Designing a minibinder against a NusG-like N-terminal domain

The target is a NusG-like N-terminal domain-containing protein from an Acidobacteriota bacterium.

Target sequence: MNDQRQCSSTSWYVIRTHPRQEFRAEQNLAAGAIDVFLPKMRARRPHRCASAEATPLFPQYLFGRFDLEARLRDVMFTRGVQAPVRVGDQLATVDDAVVVFLRGRMDGDGLIRVGEPLRPGERVIIENGPFAALLGVVERVFPERERVLVLLAAIRAPVRVELAVDSVRRLPTSAA

Starting binder: NIEELIKAIKREIRKNERLLKKVRARSKKIGGSPEYKEIEKELEEELKILQKALKLLEILASS

Predicted complex (target, then binder):
């Protein structure tokens, strides 16, 4: 009895797709009952805000969780898939924690918040300067100057500071 | 491309390290805070995950 092959061969694997076929590969893998995760982010569109256009976070890569011995051939022959990624003789894997982390960064549209501008009302922490490590709420954004007005929280009086957008970090949603 | 993503992740790791140091100093100065302890834990976990993601991407870039 060899339980090692069944237990140890199910992991998140890195899958390389053909160029610009990431969404096709995602759909086809999912149709074959592969647990697939294609990290996506919002594409930039200055004049179009009705719906976000999604783009892959890692161009030509997605992740699939499957039993290697049972499903590798199915994955390899899925339309849009070029090949699973290898490191030496082994397939490249993704730590479950990385997948969980990326999923936790998804917004209500299922897109990962990377490079998105700050919005009024967002909770932030200040990363540098004399106000480093203070908490605040974005009050106003000045996109053309790449500046943001932050209302400092938990201070005796309301204090507003204008900071570079690169000096603040959006806090994750702390309460479910 | 992968190389630009590696640079972005390295930059993010450095930002997390600097902020974690400042958050720890601030938390000590105010005598501890559940808010800051939660932020510390989230930054520590994020840093570990970013380092794992960086390691994977560096392997992919070299293959």
């Amino acid at each position: 009895m060899n339980d090692q092959r069944q237990c140890s061969s199910t992991s998140w694997y890195v899958i390389r797709t053909h160029p610009r076929q990431e969404f096709r590969a995602e759909q086809n893998l999912a149709a074959g009952a592969i647990d697939v995760f294609l990290p996506k982010m919002r594409a930039r569109r200055p004049h179009r805000c009705a719906s976000a256009e999604a783009t892959p976070l890692f161009p030509q890569y997605l992740f699939g969780r499957f039993d290697l011995e049972a499903r590798l051939r199915d994955v390899m022959f899925t339309r849009g898939v070029q090949a699973p990624v290898r490191v030496g003789d082994q397939l490249a894997t993704v730590d479950d924690a990385v997948v969980v982390f990326l999923r936790g960064r998804m917004d209500g549209d299922g897109l990962i918040r990377v490079g998105e501008p700050l919005r009024p009302g967002e909770r932030v922490i200040i990363e540098n300067g004399p106000f480093a490590a203070l908490l605040g709420v974005v009050e106003r954004v000045f996109p053309e100057r790449e500046r943001v007005l932050v209302l400092l929280a938990a201070i005796r009086a309301p204090v507003r500071v204008e900071l570079a957008v690169d000096s603040v970090r959006r806090l994750p949603t702390s309460a479910a | 491309n992968i190389e630009e993503l590696i640079k972005a992740i390295k930059r993010e790791i450095r930002k997390n390290e600097r902020l974690l140091k400042k958050v720890r100093a601030r938390s000590k100065k105010i005598g501890g805070s559940p808010e800051y302890k939660e932020i510390e834990k989230e930054l520590e976990e994020e840093l570990k995950i970013l380092q794992k993601a960086l390691k994977l991407l560096e392997i992919l870039a070299s293959s």

All structures here are computed, so every effect on binding is a prediction rather than a measurement.

Q: What does L56F do in the binder's second helix?

A: Predicted binding is essentially unchanged. Leu56 rests against the target's Val94, whereas the larger phenylalanine reaches Val14 and Phe63, apparently trading one hydrophobic contact for others. The starting binder remains the baseline.

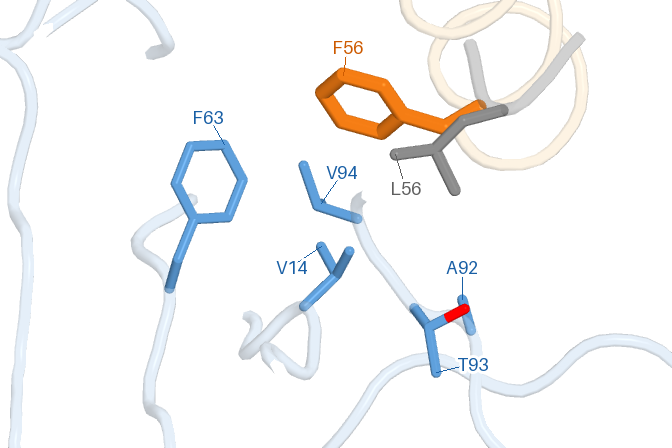
L56F near target Val14, Phe63 and Val94, with the old side chain gray, the new one orange and target residues blue. Throughout, dashed lines are the polar contacts of just the one model drawn; the discussion ignores those that don't recur across predictions.

Q: How do R11D, L43P and L56M fare together?

A: They are expected to hurt, and the candidate cannot be placed reliably. In the baseline, binder Arg11 has no lasting contact, Leu43 grazes target Arg169 and Leu56 meets Val94. Proline could disrupt the second helix, though its effect is not isolated.

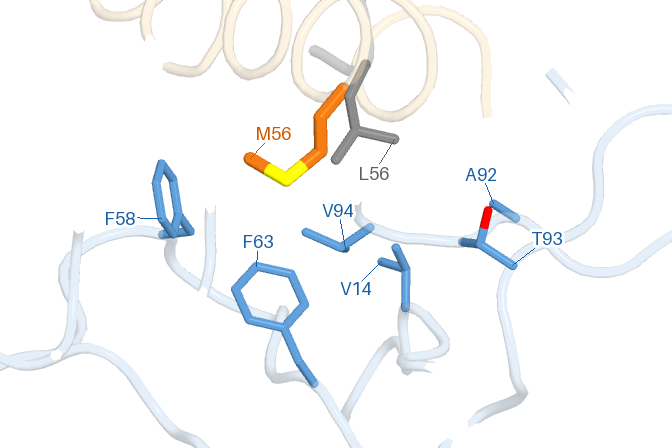
L56M with target Val14, Phe63 and Val94.

Q: What if E35K reverses a charge in the second helix?

A: The modelled interface holds steady, and the baseline stays. Glu35 forms a salt bridge with target Arg123. Lysine puts a positive charge there instead, yet still lies against Leu135, suggesting that the bridge contributes little.

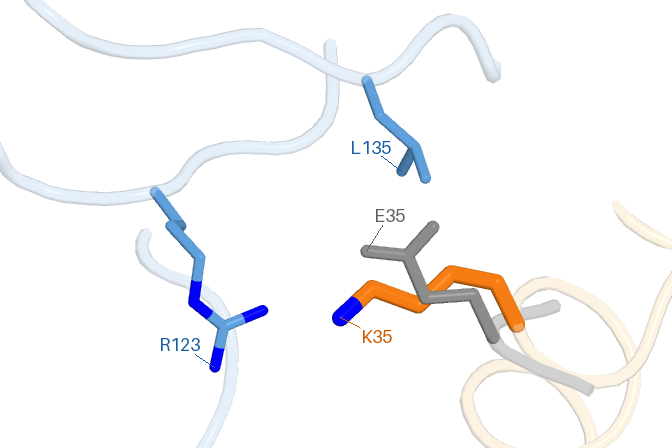
E35K beside target Arg123 and Leu135.

Q: What follows from E12H, I49K and L60A?

A: This candidate is predicted to bind worse, with no dependable placement. Binder Glu12 only brushes target Arg169, but Ile49 covers Ala97, Val98 and Phe101, and Leu60 meets Tyr61 and Val85. Adding a charge at one hydrophobic patch and shrinking the side chain at another may both cost something.

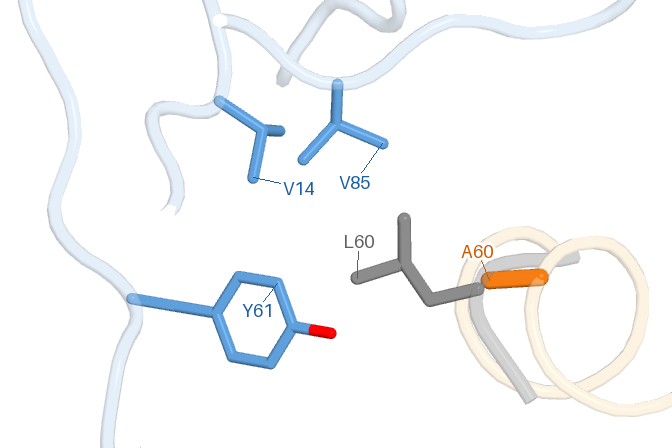
L60A near target Tyr61 and Val85, with the variant laid onto the earlier design's pose.

Q: How does the first helix respond to K15Y, K22M and V23I?

A: The combination is computed to be unfavorable, and its position on the target is uncertain. Binder Lys15 and Val23 make only glancing contacts, while Lys22 touches target Ala132 and hydrogen-bonds to the backbone of Glu127. Methionine cannot donate that bond, which is one possible cause.

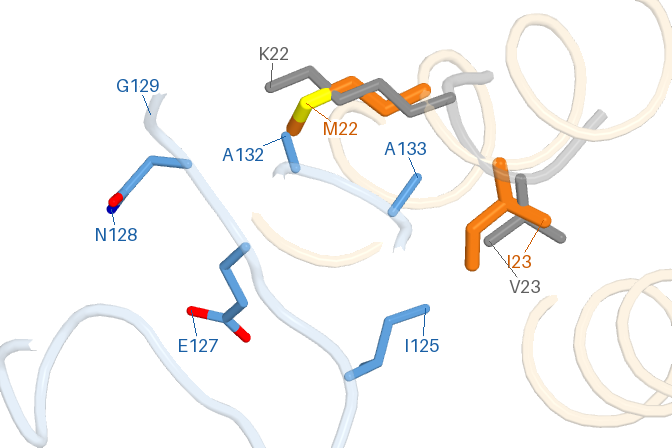
K22M and V23I near target Ile125, Glu127, Ala132 and Ala133.

Q: What about L19F, in the first helix?

A: It is expected neither to help nor to hurt, so it is not kept. Phenylalanine retains leucine's contacts with target Ile125 and Glu127 and adds Ile126. Binder Glu42 gains a salt bridge to target Arg169 while Asn16 loses its hydrogen bond there, so gains and losses may cancel.

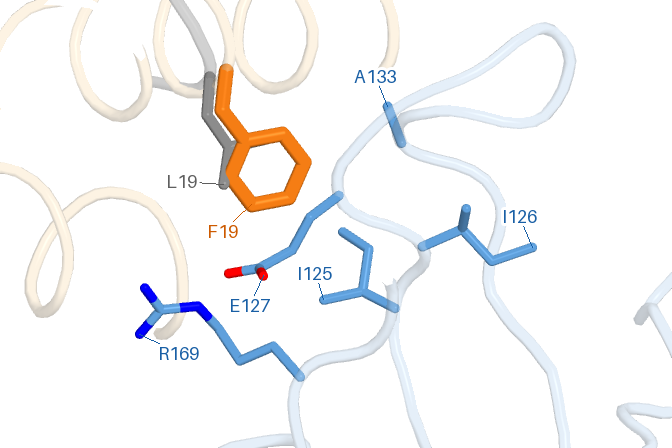
L19F with target Ile125, Ile126 and Glu127.

Q: What happens with V23D, E46Y and L60F?

A: The modelled interface deteriorates, leaving no trustworthy arrangement. Tyrosine cannot reproduce binder Glu46's salt bridges to target Arg105 and Arg169. Aspartate brings charge near Ile125 and Ala133, and phenylalanine adds bulk by Tyr61. Any of these could be responsible.

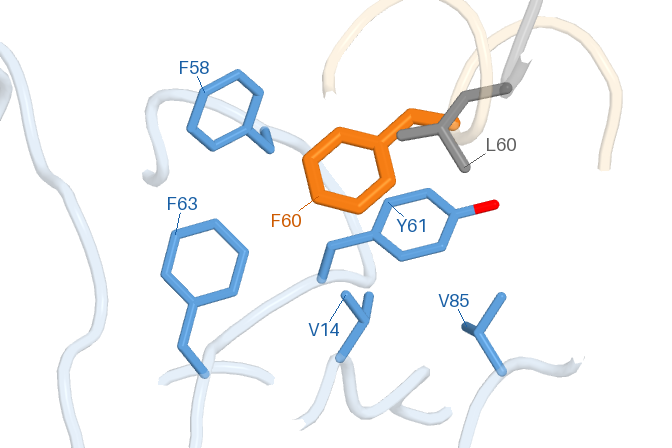
L60F among target Phe58, Tyr61 and Val85.

Q: What does L5Y do near the start of the first helix?

A: It is predicted to bind better and becomes the baseline. Leu5 touches only target Phe58. Tyrosine keeps that contact, reaches Leu57 and hydrogen-bonds to its backbone, so a longer aromatic side chain with a polar tip seems to suit this loop. At the binder's other end, Leu60 trades target Val85 for Phe58, and Ser63 gains a hydrogen bond to Arg16.

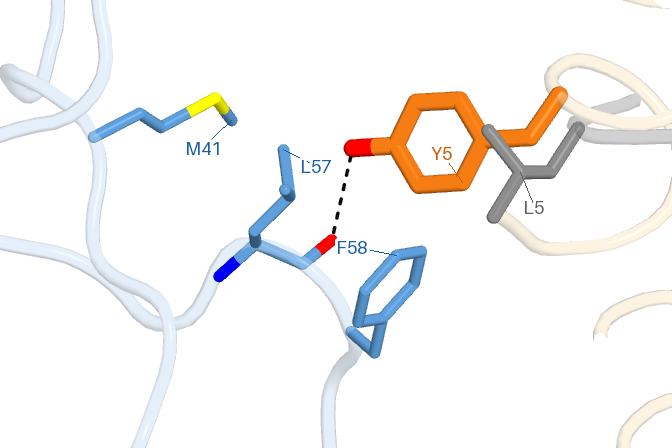
L5Y against target Leu57 and Phe58.

Q: How does K15R compare with this baseline?

A: The prediction is about level, and the mutation is set aside. Both side chains form a salt bridge from the first helix to target Glu127. Arginine adds a hydrogen bond to the backbone of Asp166, without evident benefit.

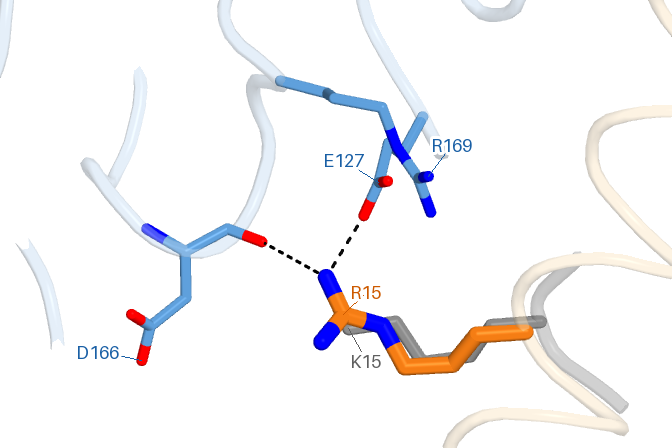
K15R near target Glu127 and Asp166.

Q: And E42S, in the second helix?

A: Computed binding hardly moves, so the baseline stands. Glu42 lies against target Pro172, which the shorter serine only skims. That contact appears dispensable.

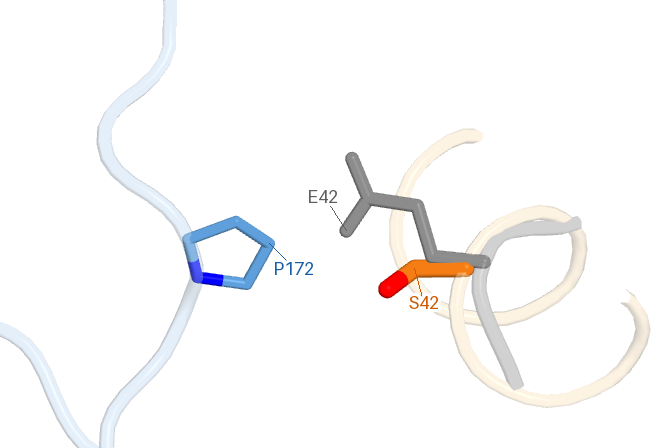
E42S beside target Pro172.

Q: What comes of L60I, at the end of the second helix?

A: It is computed to be neutral and is not adopted. Isoleucine stays against target Tyr61 and swaps Phe58 for Val14, losing a backbone hydrogen bond to Tyr61. Either aliphatic shape seems to fit.

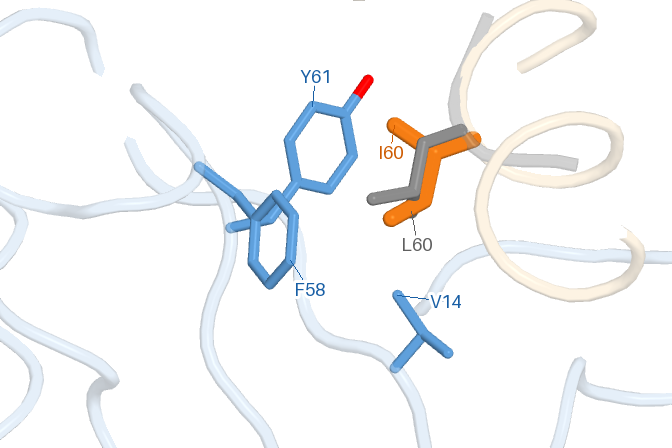
L60I with target Val14, Phe58 and Tyr61.

Q: What is the effect of E42K, L60E and S63E?

A: The set is expected to hurt. Binder Lys42 still meets target Pro172, but neither new glutamate finds a lasting partner, sacrificing contacts with Phe58, Tyr61 and Arg16. The binder shifts, and its Leu56 and Leu57 lose their hydrophobic contacts. Charge probably suits this largely nonpolar patch poorly.

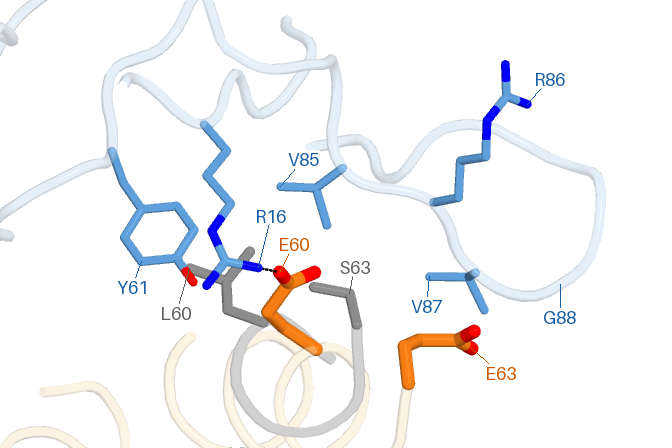
L60E and S63E near target Arg16 and Tyr61, with the old binder laid onto the new pose.

Q: Where do Y5F, L19E and E38H lead?

A: Predicted binding is far worse, with no reliable docking. Phenylalanine lacks the hydroxyl that bonds to target Leu57, and Glu19 puts a negative charge beside Ile125 and Glu127. Binder Glu38 has no regular contact to lose. The charge at position 19 is a plausible culprit, but it is never tested alone.

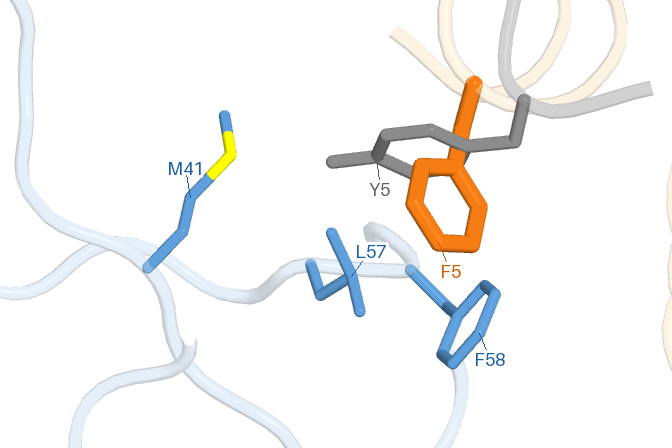
Y5F near target Leu57 and Phe58.

Q: What does I49V change in the second helix?

A: The modelled interface is about as good, and the baseline is retained. Valine, like isoleucine, touches target Phe101, so the smaller hydrophobic group seems sufficient. Backbone hydrogen bonds from binder Leu60 and Ser63 disappear at no apparent cost.

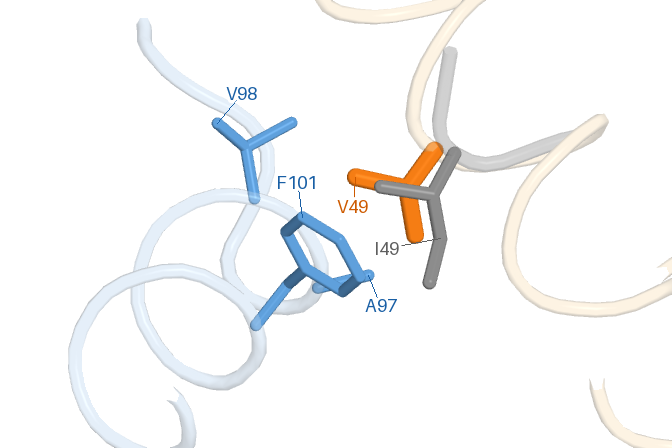
I49V beside target Val98 and Phe101.

Q: How do K15R, E42H and A53V perform together?

A: The modelled interface improves greatly, and all three enter the baseline. Binder Ala53 scarcely reaches target Val98, whereas valine sits against Val98 and Phe101. Binder Ile9 and Leu50 also close onto Phe101, and Glu12 pairs with Arg105. His42 keeps the Pro172 contact, and Arg15 keeps the Glu127 bridge despite nearing the like-charged Arg169.

Since K15R alone is neutral, better filling at position 53 is a likely explanation, though not an isolated one. Binder Tyr5 loses its hydrogen bond here, which suggests that bond is not essential.

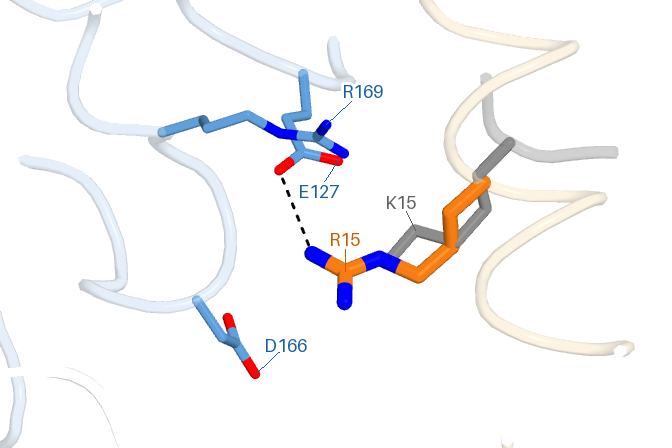
K15R with target Glu127, Asp166 and Arg169.

Q: What do E46L, V53A and L60H do to the second helix?

A: They are computed to be strongly unfavorable. Binder Leu46 touches target Phe101 but forfeits the salt bridge to Arg169. Ala53 loses Val98 and Phe101, and His60 leaves Phe58 and Tyr61, merely brushing Val87. The binder shifts, plausibly because several anchors weaken at once.

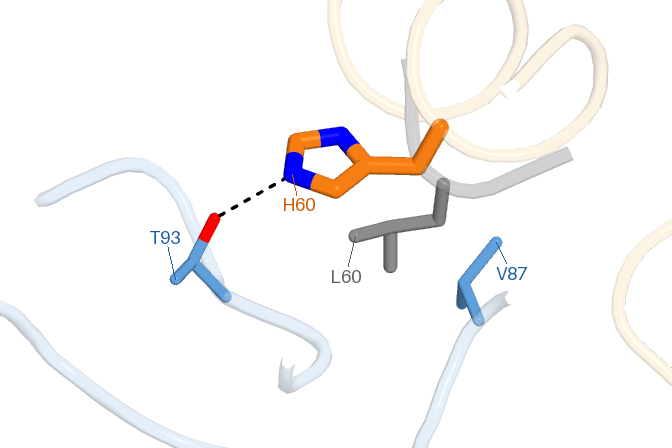
L60H near target Val87 and Thr93, with the old binder laid onto the new pose.

Q: What about V23L, L56I and S63V?

A: This candidate is predicted to bind much worse. Binder position 23 remains marginal, Ile56 keeps target Val94 but loses Phe63, and the terminal Val63 trades Arg16 and Tyr61 for Val85. Binder Ile9, Glu12 and Ile39 also lose contacts, while others gain some. These changes do not clearly explain so large a drop.

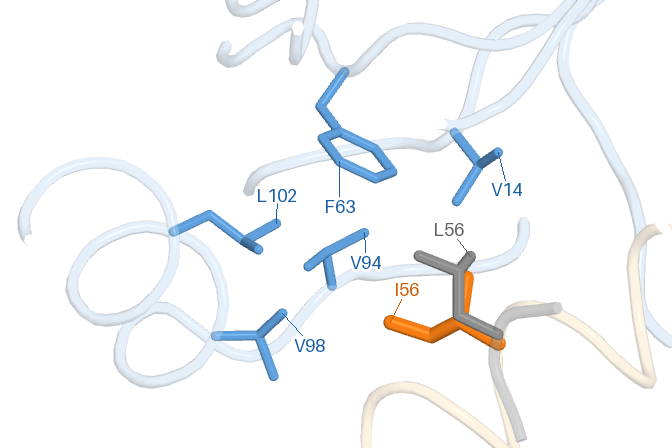
L56I with target Phe63 and Val94.

Q: How does the binder fare with I9H, L50V and L60I?

A: The modelled interface deteriorates. Binder His9 and Val50 both lose target Phe101, Ile60 keeps Tyr61 but not Phe58, and Tyr5 leaves Leu57 and Phe58. As L60I is neutral on an earlier baseline, the more polar and the shorter side chain around Phe101 are the likelier causes.

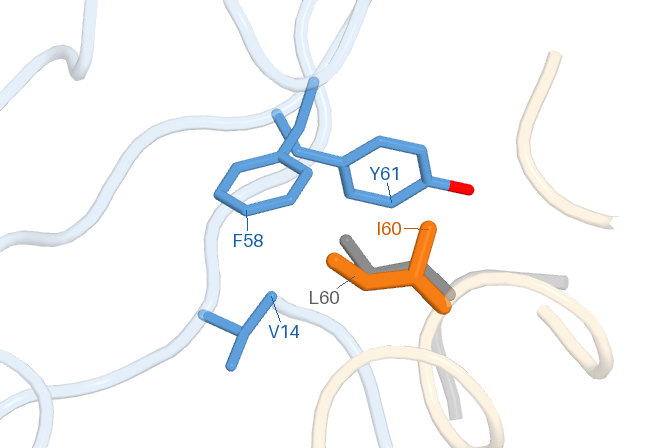
L60I near target Phe58 and Tyr61.

Q: What results from N16D, E45S and L60I?

A: They are expected to help and are carried forward. In the first helix, Asp16 turns asparagine's hydrogen bond with target Arg169 into a salt bridge. Binder position 45 has no lasting contact either way, and Ile60 preserves the contacts with Phe58 and Tyr61. The new charge pair is the most plausible source of the gain, although no candidate isolates it.

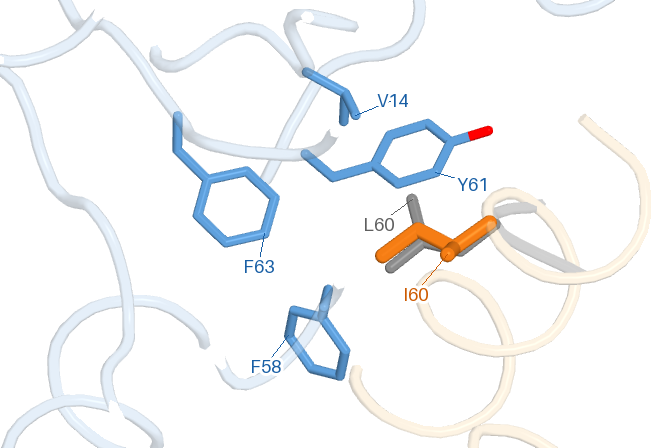
L60I among target Val14, Phe58, Tyr61 and Phe63.

The best design overall carries L5Y, K15R, N16D, E42H, E45S, A53V and L60I. It is predicted to bind far better than the starting binder, with a confidently modelled interface.

Final binder: NIEEYIKAIKREIRRDERLLKKVRARSKKIGGSPEYKEIEKHLESELKILQKVLKLLEIIASS

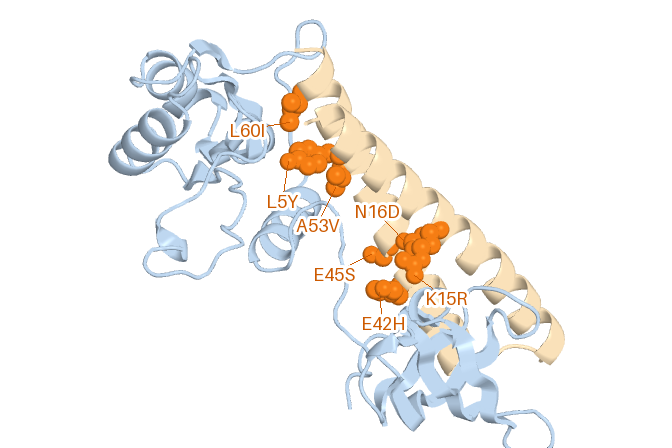
The whole final complex, with the target pale blue, the binder pale orange and side chains that differ from the start as orange spheres.

The predictions favor hydrophobic coverage along both binder helices. Tyrosine at position 5, the only single mutation computed to help, lies against target Leu57 and Phe58. Aliphatic side chains at 49, 50 and 53 surround target Phe101, with valine apparently suiting 53 better than alanine. Leucine or phenylalanine serves at 19 and 56, and leucine or isoleucine at 60.

The favored design also offers acids at 12, 16 and 46 to target Arg105, Arg113 and Arg169, a base at 15 to Glu127, and Lys22 to that residue's backbone. Positions 35 and 42 appear tolerant. With the caution that the evidence comes from combined mutations, the predictions argue against charge at 19, 49 or 60, losing the acid at 46, thinning the contacts around target Phe101, and proline within a helix.